Side-chain changes in an antibody Fv against protein phosphatase 5

The starting design is an antibody Fv that sets its CDR loops against helices and adjoining loops in a segment of fungal serine/threonine-protein phosphatase 5. Every complex here is a model, and every binding outcome is a prediction rather than a measurement.

Target: MSSSNETRTSIEIAEEIKKQANTLFAEKKYLKAIEEYTKAIELNPNVPAYYTNRAQCYILTEGYGAAIM

Starting design: VH: EVQLVESGGGLIQPGGSLRLSCAASGLTLRYYPMSWVRQAPGKGLEWVSVIFDNGNTYYADSVKGRFTISRDNSKNTLYLQMNSLRAEDTAVYYCARDDAFRPSWGQGTLVTVSS VL: DIQMTQSPSSLSASVGDRVTITCQASQDIGTRLNWYQQKPGKAPKLLIYDASSLETGVPSRFSGSGSGTDFTFTISSLQPEDIATYYCQQLKYLPLTFGQGTRLEIK

Numbering runs sequentially along each chain, not by an antibody scheme. Binder residues are marked heavy or light, and all others belong to the target.

Heavy Tyr31 and heavy Tyr32 cover Thr38, Ile41, Glu42 and Pro45, while heavy Ala100 and heavy Phe101 meet Leu31 and its neighbours. Both chains gather around Tyr64. Salt bridges join heavy Asp53 to Arg54, heavy Arg102 to Glu35, and light Lys92 to Glu62. Each design is built on the current lead and compared with it.

The first design combines heavy p.Tyr31Phe + light p.Tyr93Pro + light p.Leu94Met. Heavy Tyr31 lies against Ile41, Glu42 and Pro45, light Tyr93 grazes Tyr64 and Gly65, and light Leu94 rests on Tyr64. Flag on this combination: possible large affinity gain. It becomes the current lead. The phenylalanine keeps the same contacts, the proline skims Gly63, and the methionine reaches Ala67 as well as Tyr64. Added nonpolar contact or a stiffer loop may help, but no single change can be credited.

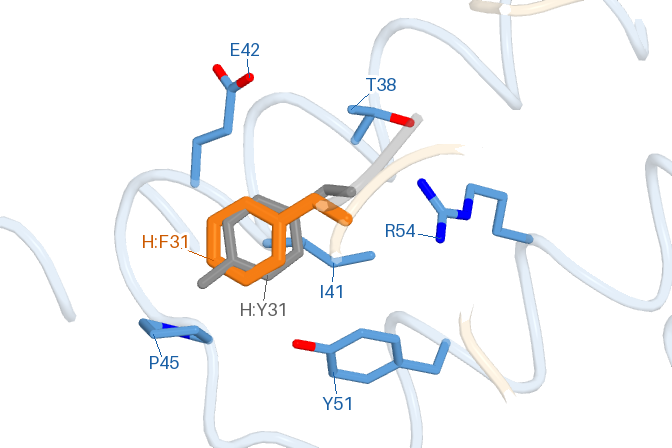
Heavy p.Tyr31Phe, with the old side chain gray, the new one orange, and target residues including Ile41, Glu42 and Pro45 blue. The close-ups each come from a single predicted structure, whose polar contacts are dashed; the text goes by what most predictions agree on, which may be fewer bonds.

Heavy p.Asn54Leu replaces a side chain that hydrogen-bonds to the Ile68 backbone. When introduced into this binder, it is predicted to impair binding, and it is dropped. Leucine only brushes Tyr51 and Ala55, probably too little to repay the lost bond.

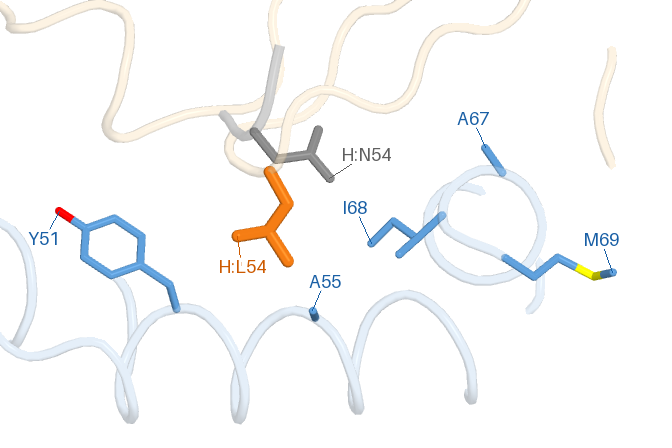
Heavy p.Asn54Leu with target Tyr51, Ala55 and Ile68.

Heavy p.Asp99Gly removes a negative charge lying close to the likewise negative Glu35. Computed for this change: much weaker binding, so the current lead stands. The model finds no reliable placement, leaving no contacts to interpret. Glycine may loosen CDR-H3 enough to outweigh any relief from repulsion.

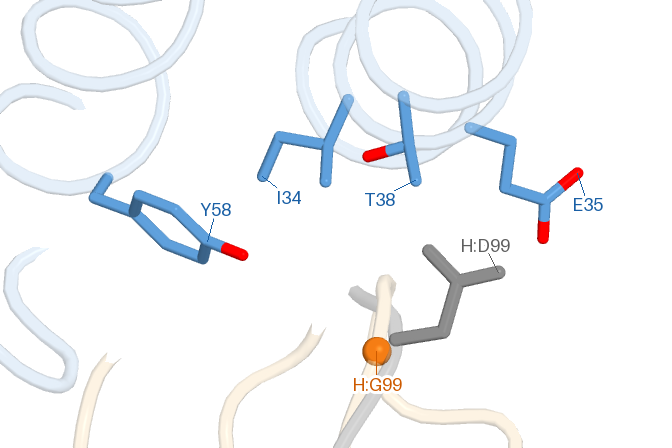
Heavy p.Asp99Gly with target Glu35 and Thr38.

Heavy p.Phe31Arg replaces the ring lying across Ile41, Glu42 and Pro45. Flag on this change: possible large affinity loss. It is not kept. Arginine retains only the Pro45 contact and the backbone hydrogen bond to Arg54, and forms no salt bridge with Glu42. The patch seems to favor a broad nonpolar face over a complementary charge.

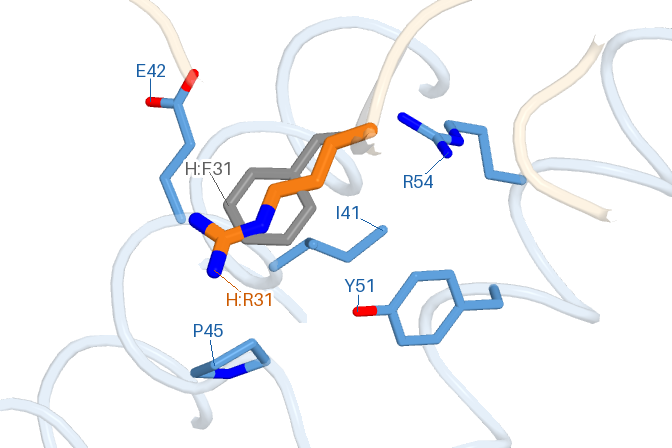
Heavy p.Phe31Arg with target Ile41, Glu42, Pro45 and Arg54.

Heavy p.Phe31Leu puts a branched aliphatic group in place of the same ring. In this binder it is expected to impair binding severely, and phenylalanine stays. Leucine holds Ile41 and Glu42 but misses Pro45, suggesting that hydrophobicity is not enough without the reach of a ring.

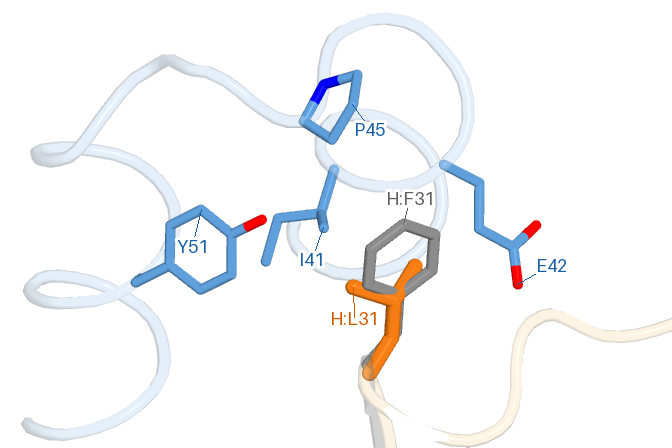
Heavy p.Phe31Leu with target Ile41, Glu42 and Pro45.

Light p.Arg32Leu changes a residue that leans on Thr61 and hydrogen-bonds to its backbone. Computed for this change: tighter binding, making this design the current lead. Leucine has only glancing contact with Thr61, Glu62 and Gly63, so the contacts do not explain the gain. A compact nonpolar group may be cheaper to shield from water here than a charged one.

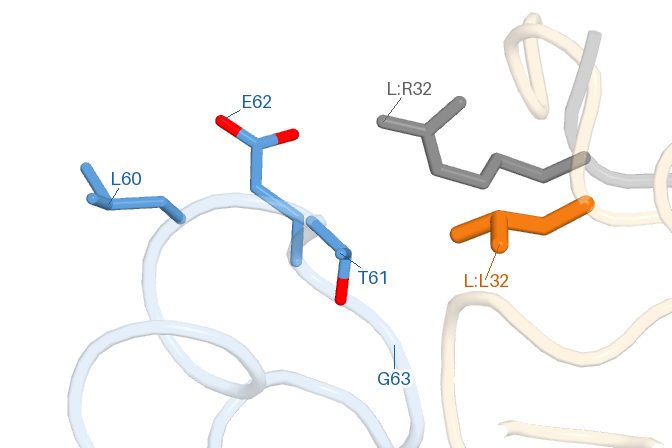
Light p.Arg32Leu with target Thr61, Glu62 and Gly63.

The next design is heavy p.Asn56Ser + heavy p.Phe101Tyr + light p.Leu96Glu. Heavy Asn56 grazes Ile68, heavy Phe101 nestles among Leu31, Tyr58, Gly63 and Tyr64, and light Leu96 meets Tyr64. Flag on this combination: possible large affinity loss. None of it is carried forward, and the complex cannot be modelled with confidence. Burying a hydroxyl or a charge near Tyr64 could be costly, but the three effects cannot be separated.

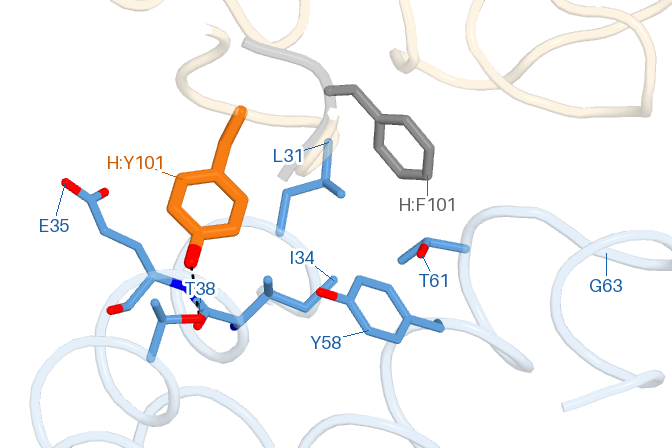
Heavy p.Phe101Tyr with target Leu31, Tyr58, Thr61 and Gly63.

Light p.Asp50Ile alters a residue resting against Leu31. When introduced, it is predicted to impair binding greatly, and aspartate stays. Isoleucine still touches Leu31, now joined by light Tyr49, while heavy Ala100 loses contact with Glu35. These small differences do not account for so large an effect.

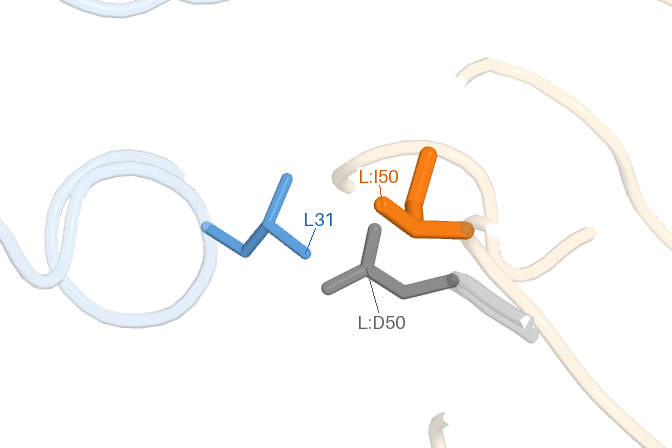
Light p.Asp50Ile with target Leu31.

Light p.Leu32Tyr enlarges the residue that skims Thr61, Glu62 and Gly63. Computed for this change: weaker binding, so leucine is retained. Tyrosine presses against Leu31 and Thr61, but the backbone hydrogen bond between light Leu91 and Tyr64 disappears, as does the contact of heavy Phe101 with Gly63. The ring may gain its own contacts by unsettling more useful ones.

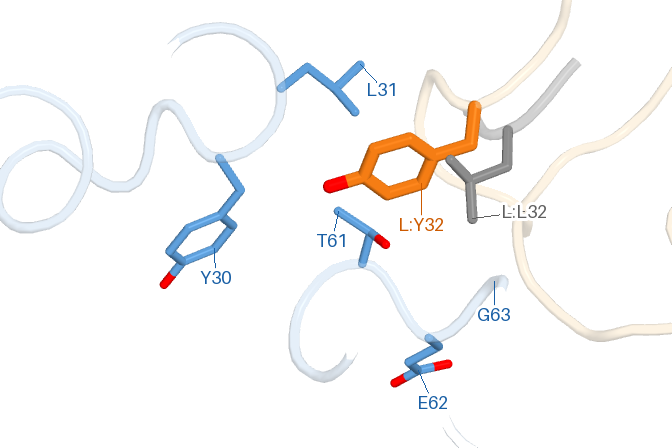
Light p.Leu32Tyr with target Leu31, Thr61 and Gly63.

Heavy p.Tyr32Trp replaces a ring that lies on Thr38 and Glu42 and hydrogen-bonds to the latter. Flag on this change: possible large affinity loss. The current lead is unchanged. Tryptophan keeps Thr38 but loses Glu42 entirely, which suggests that tyrosine's size and hydroxyl suit this site.

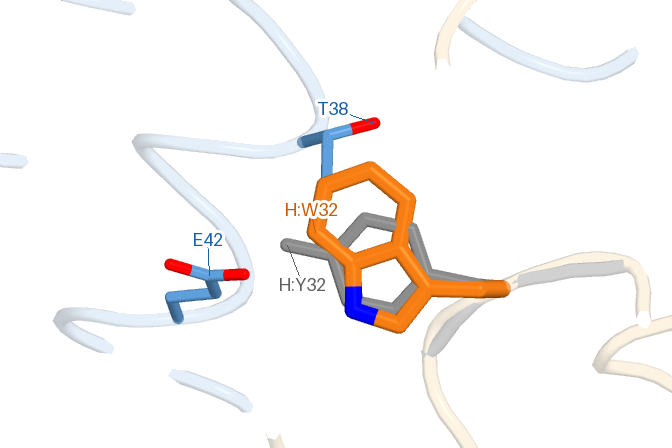
Heavy p.Tyr32Trp with target Thr38 and Glu42.

Heavy p.Phe101Met exchanges the ring among Leu31, Tyr58, Gly63 and Tyr64 for a flexible chain. In this binder it is modelled as impairing binding, and it is set aside. Methionine reaches the same residues, so lost partners are not the explanation. A rigid, flat ring probably fills the space between these aromatic neighbours better.

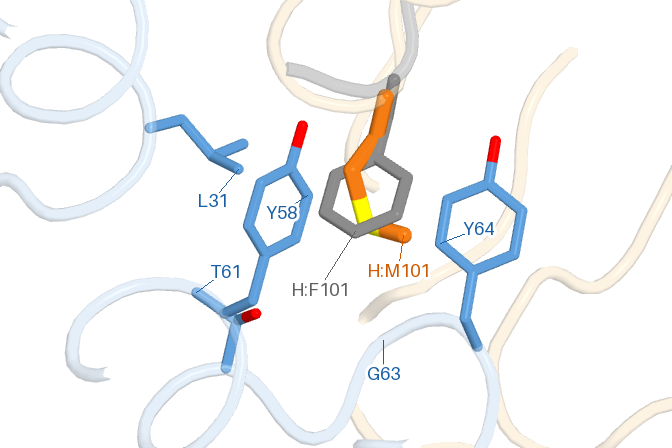
Heavy p.Phe101Met with target Leu31, Tyr58, Gly63 and Tyr64.

Heavy p.Asp99Ile returns to the acidic residue beside Glu35. Computed for this change: tighter binding, and the design becomes the current lead. Isoleucine settles against Glu35 and Thr38, and heavy Asp98 gains a hydrogen bond to target Tyr58. Glycine also removes the charge, so the likely benefit is relieving repulsion with a side chain that fills the space and restrains the loop.

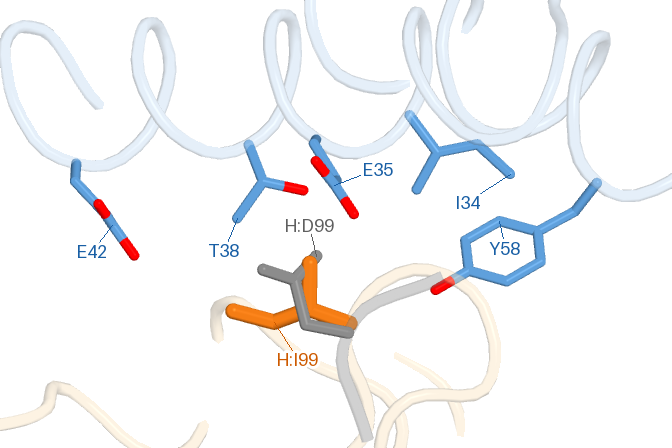
Heavy p.Asp99Ile with target Glu35, Thr38 and Tyr58.

Heavy p.Arg102Tyr replaces the salt-bridge partner of Glu35. Flag on this change: possible large affinity loss. Arginine stays. Tyrosine finds no consistent contact, and the binder shifts, bringing heavy Thr28 onto Glu42 while CDR-H2 loses contacts with Ile68 and Met69. The charge pair appears to help fix the orientation of the whole Fv.

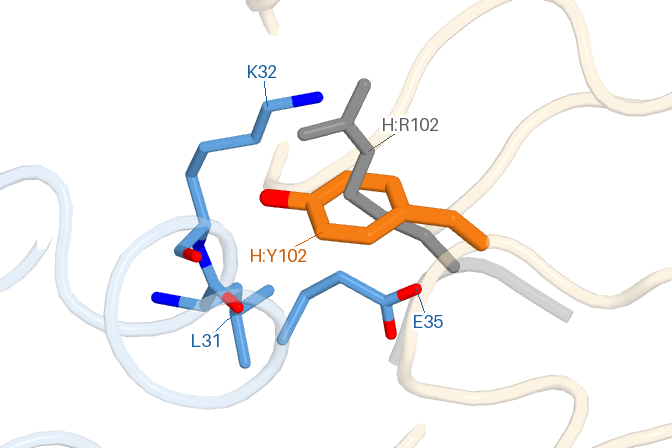
Heavy p.Arg102Tyr with target Leu31, Lys32 and Glu35, the old binder overlaid on the new pose.

Light p.Leu32Asn swaps the leucine at the edge of Thr61, Glu62 and Gly63 for a polar residue of similar size. When introduced, it is expected to impair binding sharply, and it is dropped. Asparagine only grazes Thr61, the hydrogen bond from heavy Asp98 to Tyr64 is lost, and CDR-H2 gives up contacts with Met69. Taken with arginine and tyrosine, this points to a preference for a modest nonpolar side chain.

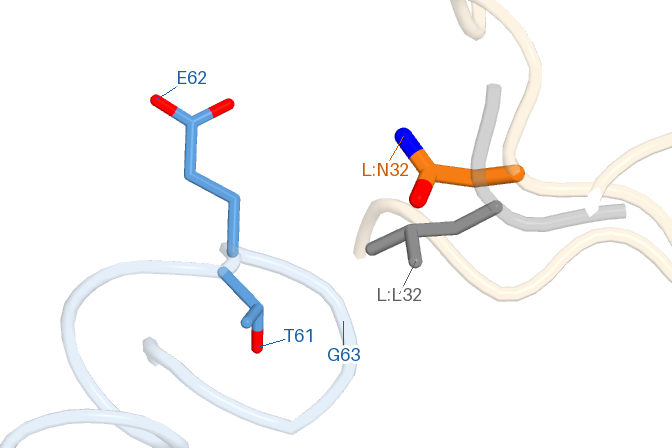
Light p.Leu32Asn with target Thr61, Glu62 and Gly63.

Another design joins heavy p.Phe52Ile + light p.Pro93Lys + light p.Met94Leu. Heavy Phe52 contacts Tyr64, Ala67 and Met69, light Pro93 brushes Gly65, and light Met94 sits on Tyr64. Computed for this combination: much weaker binding, so none of it is kept. The isoleucine touches Ile68 and Met69 but not Tyr64 or Ala67, the lysine skims Tyr64, and the leucine stays against Tyr64. Losing the ring or the rigid proline could matter, though neither is tested alone.

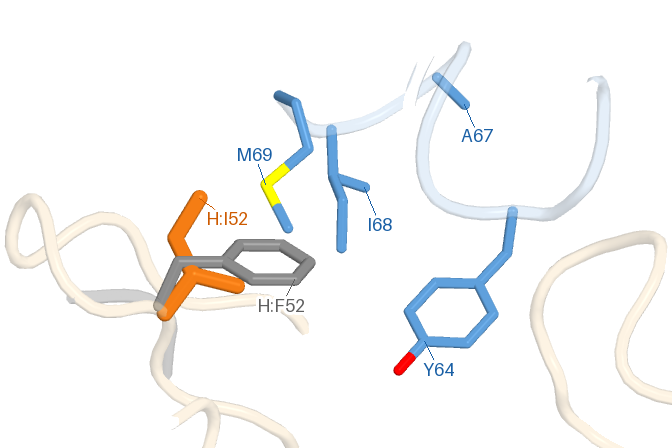
Heavy p.Phe52Ile with target Tyr64, Ala67, Ile68 and Met69.

Heavy p.Asp98Leu replaces a carboxylate that hydrogen-bonds to target Tyr58 and Tyr64. Flag on this change: possible affinity loss. Aspartate is retained. Leucine makes only faint contact with target Tyr58 and cannot accept either bond, probably leaving both hydroxyls without their partner.

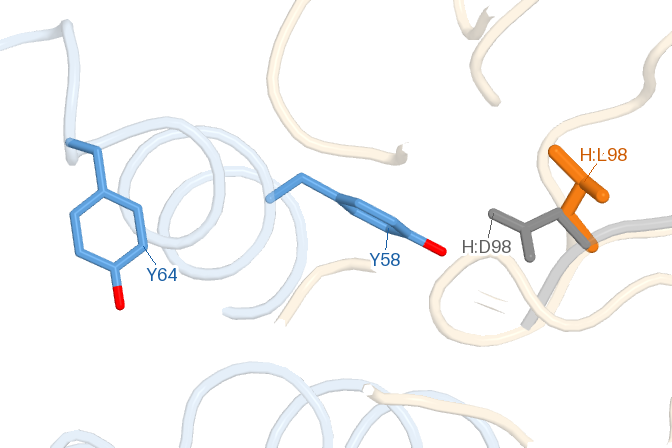
Heavy p.Asp98Leu with target Tyr58 and Tyr64.

The best design overall carries heavy p.Tyr31Phe + heavy p.Asp99Ile + light p.Arg32Leu + light p.Tyr93Pro + light p.Leu94Met. It is predicted to bind far better than the starting design, and its interface is modelled with confidence.

Final design: VH: EVQLVESGGGLIQPGGSLRLSCAASGLTLRFYPMSWVRQAPGKGLEWVSVIFDNGNTYYADSVKGRFTISRDNSKNTLYLQMNSLRAEDTAVYYCARDIAFRPSWGQGTLVTVSS VL: DIQMTQSPSSLSASVGDRVTITCQASQDIGTLLNWYQQKPGKAPKLLIYDASSLETGVPSRFSGSGSGTDFTFTISSLQPEDIATYYCQQLKPMPLTFGQGTRLEIK

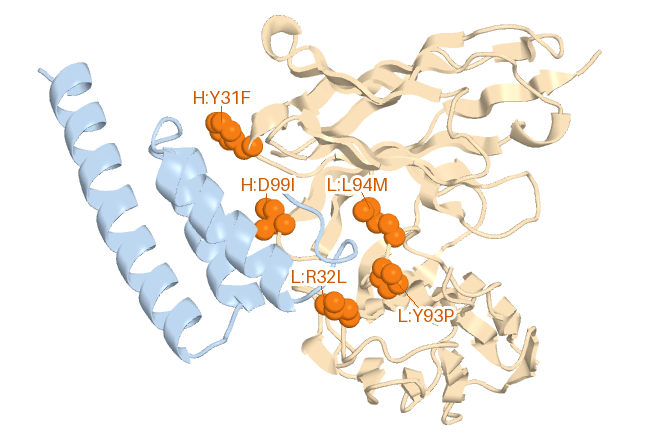
The whole final complex, with the target pale blue, the binder pale orange, and side chains that differ from the start as orange spheres.

The predictions favor aromatic rings at the main nonpolar contacts: phenylalanine at heavy 31 spanning Ile41 to Pro45, tyrosine at heavy 32 bonding to Glu42, and phenylalanine at heavy 101 between Leu31 and Tyr64. In the best model, heavy Phe52, light Met94 and light Leu96 also surround Tyr64, though none is tested alone, and light Leu91 and light Lys92 bond to its backbone. Polar residues are favored where they have a definite partner, as heavy Arg102 has in Glu35 and heavy Asp98 has in target Tyr58 and Tyr64. Medium aliphatic side chains suit heavy 99 (isoleucine) and light 32 (leucine).

The predictions argue against glycine or an acid at heavy 99, polar or bulky residues at light 32, tryptophan at heavy 32, and giving up the rings at heavy 31 and heavy 101. Nor do they reward hydrophobicity everywhere: heavy Asn54, heavy Asp98, heavy Arg102 and light Asp50 each fare better than the more nonpolar replacement tried.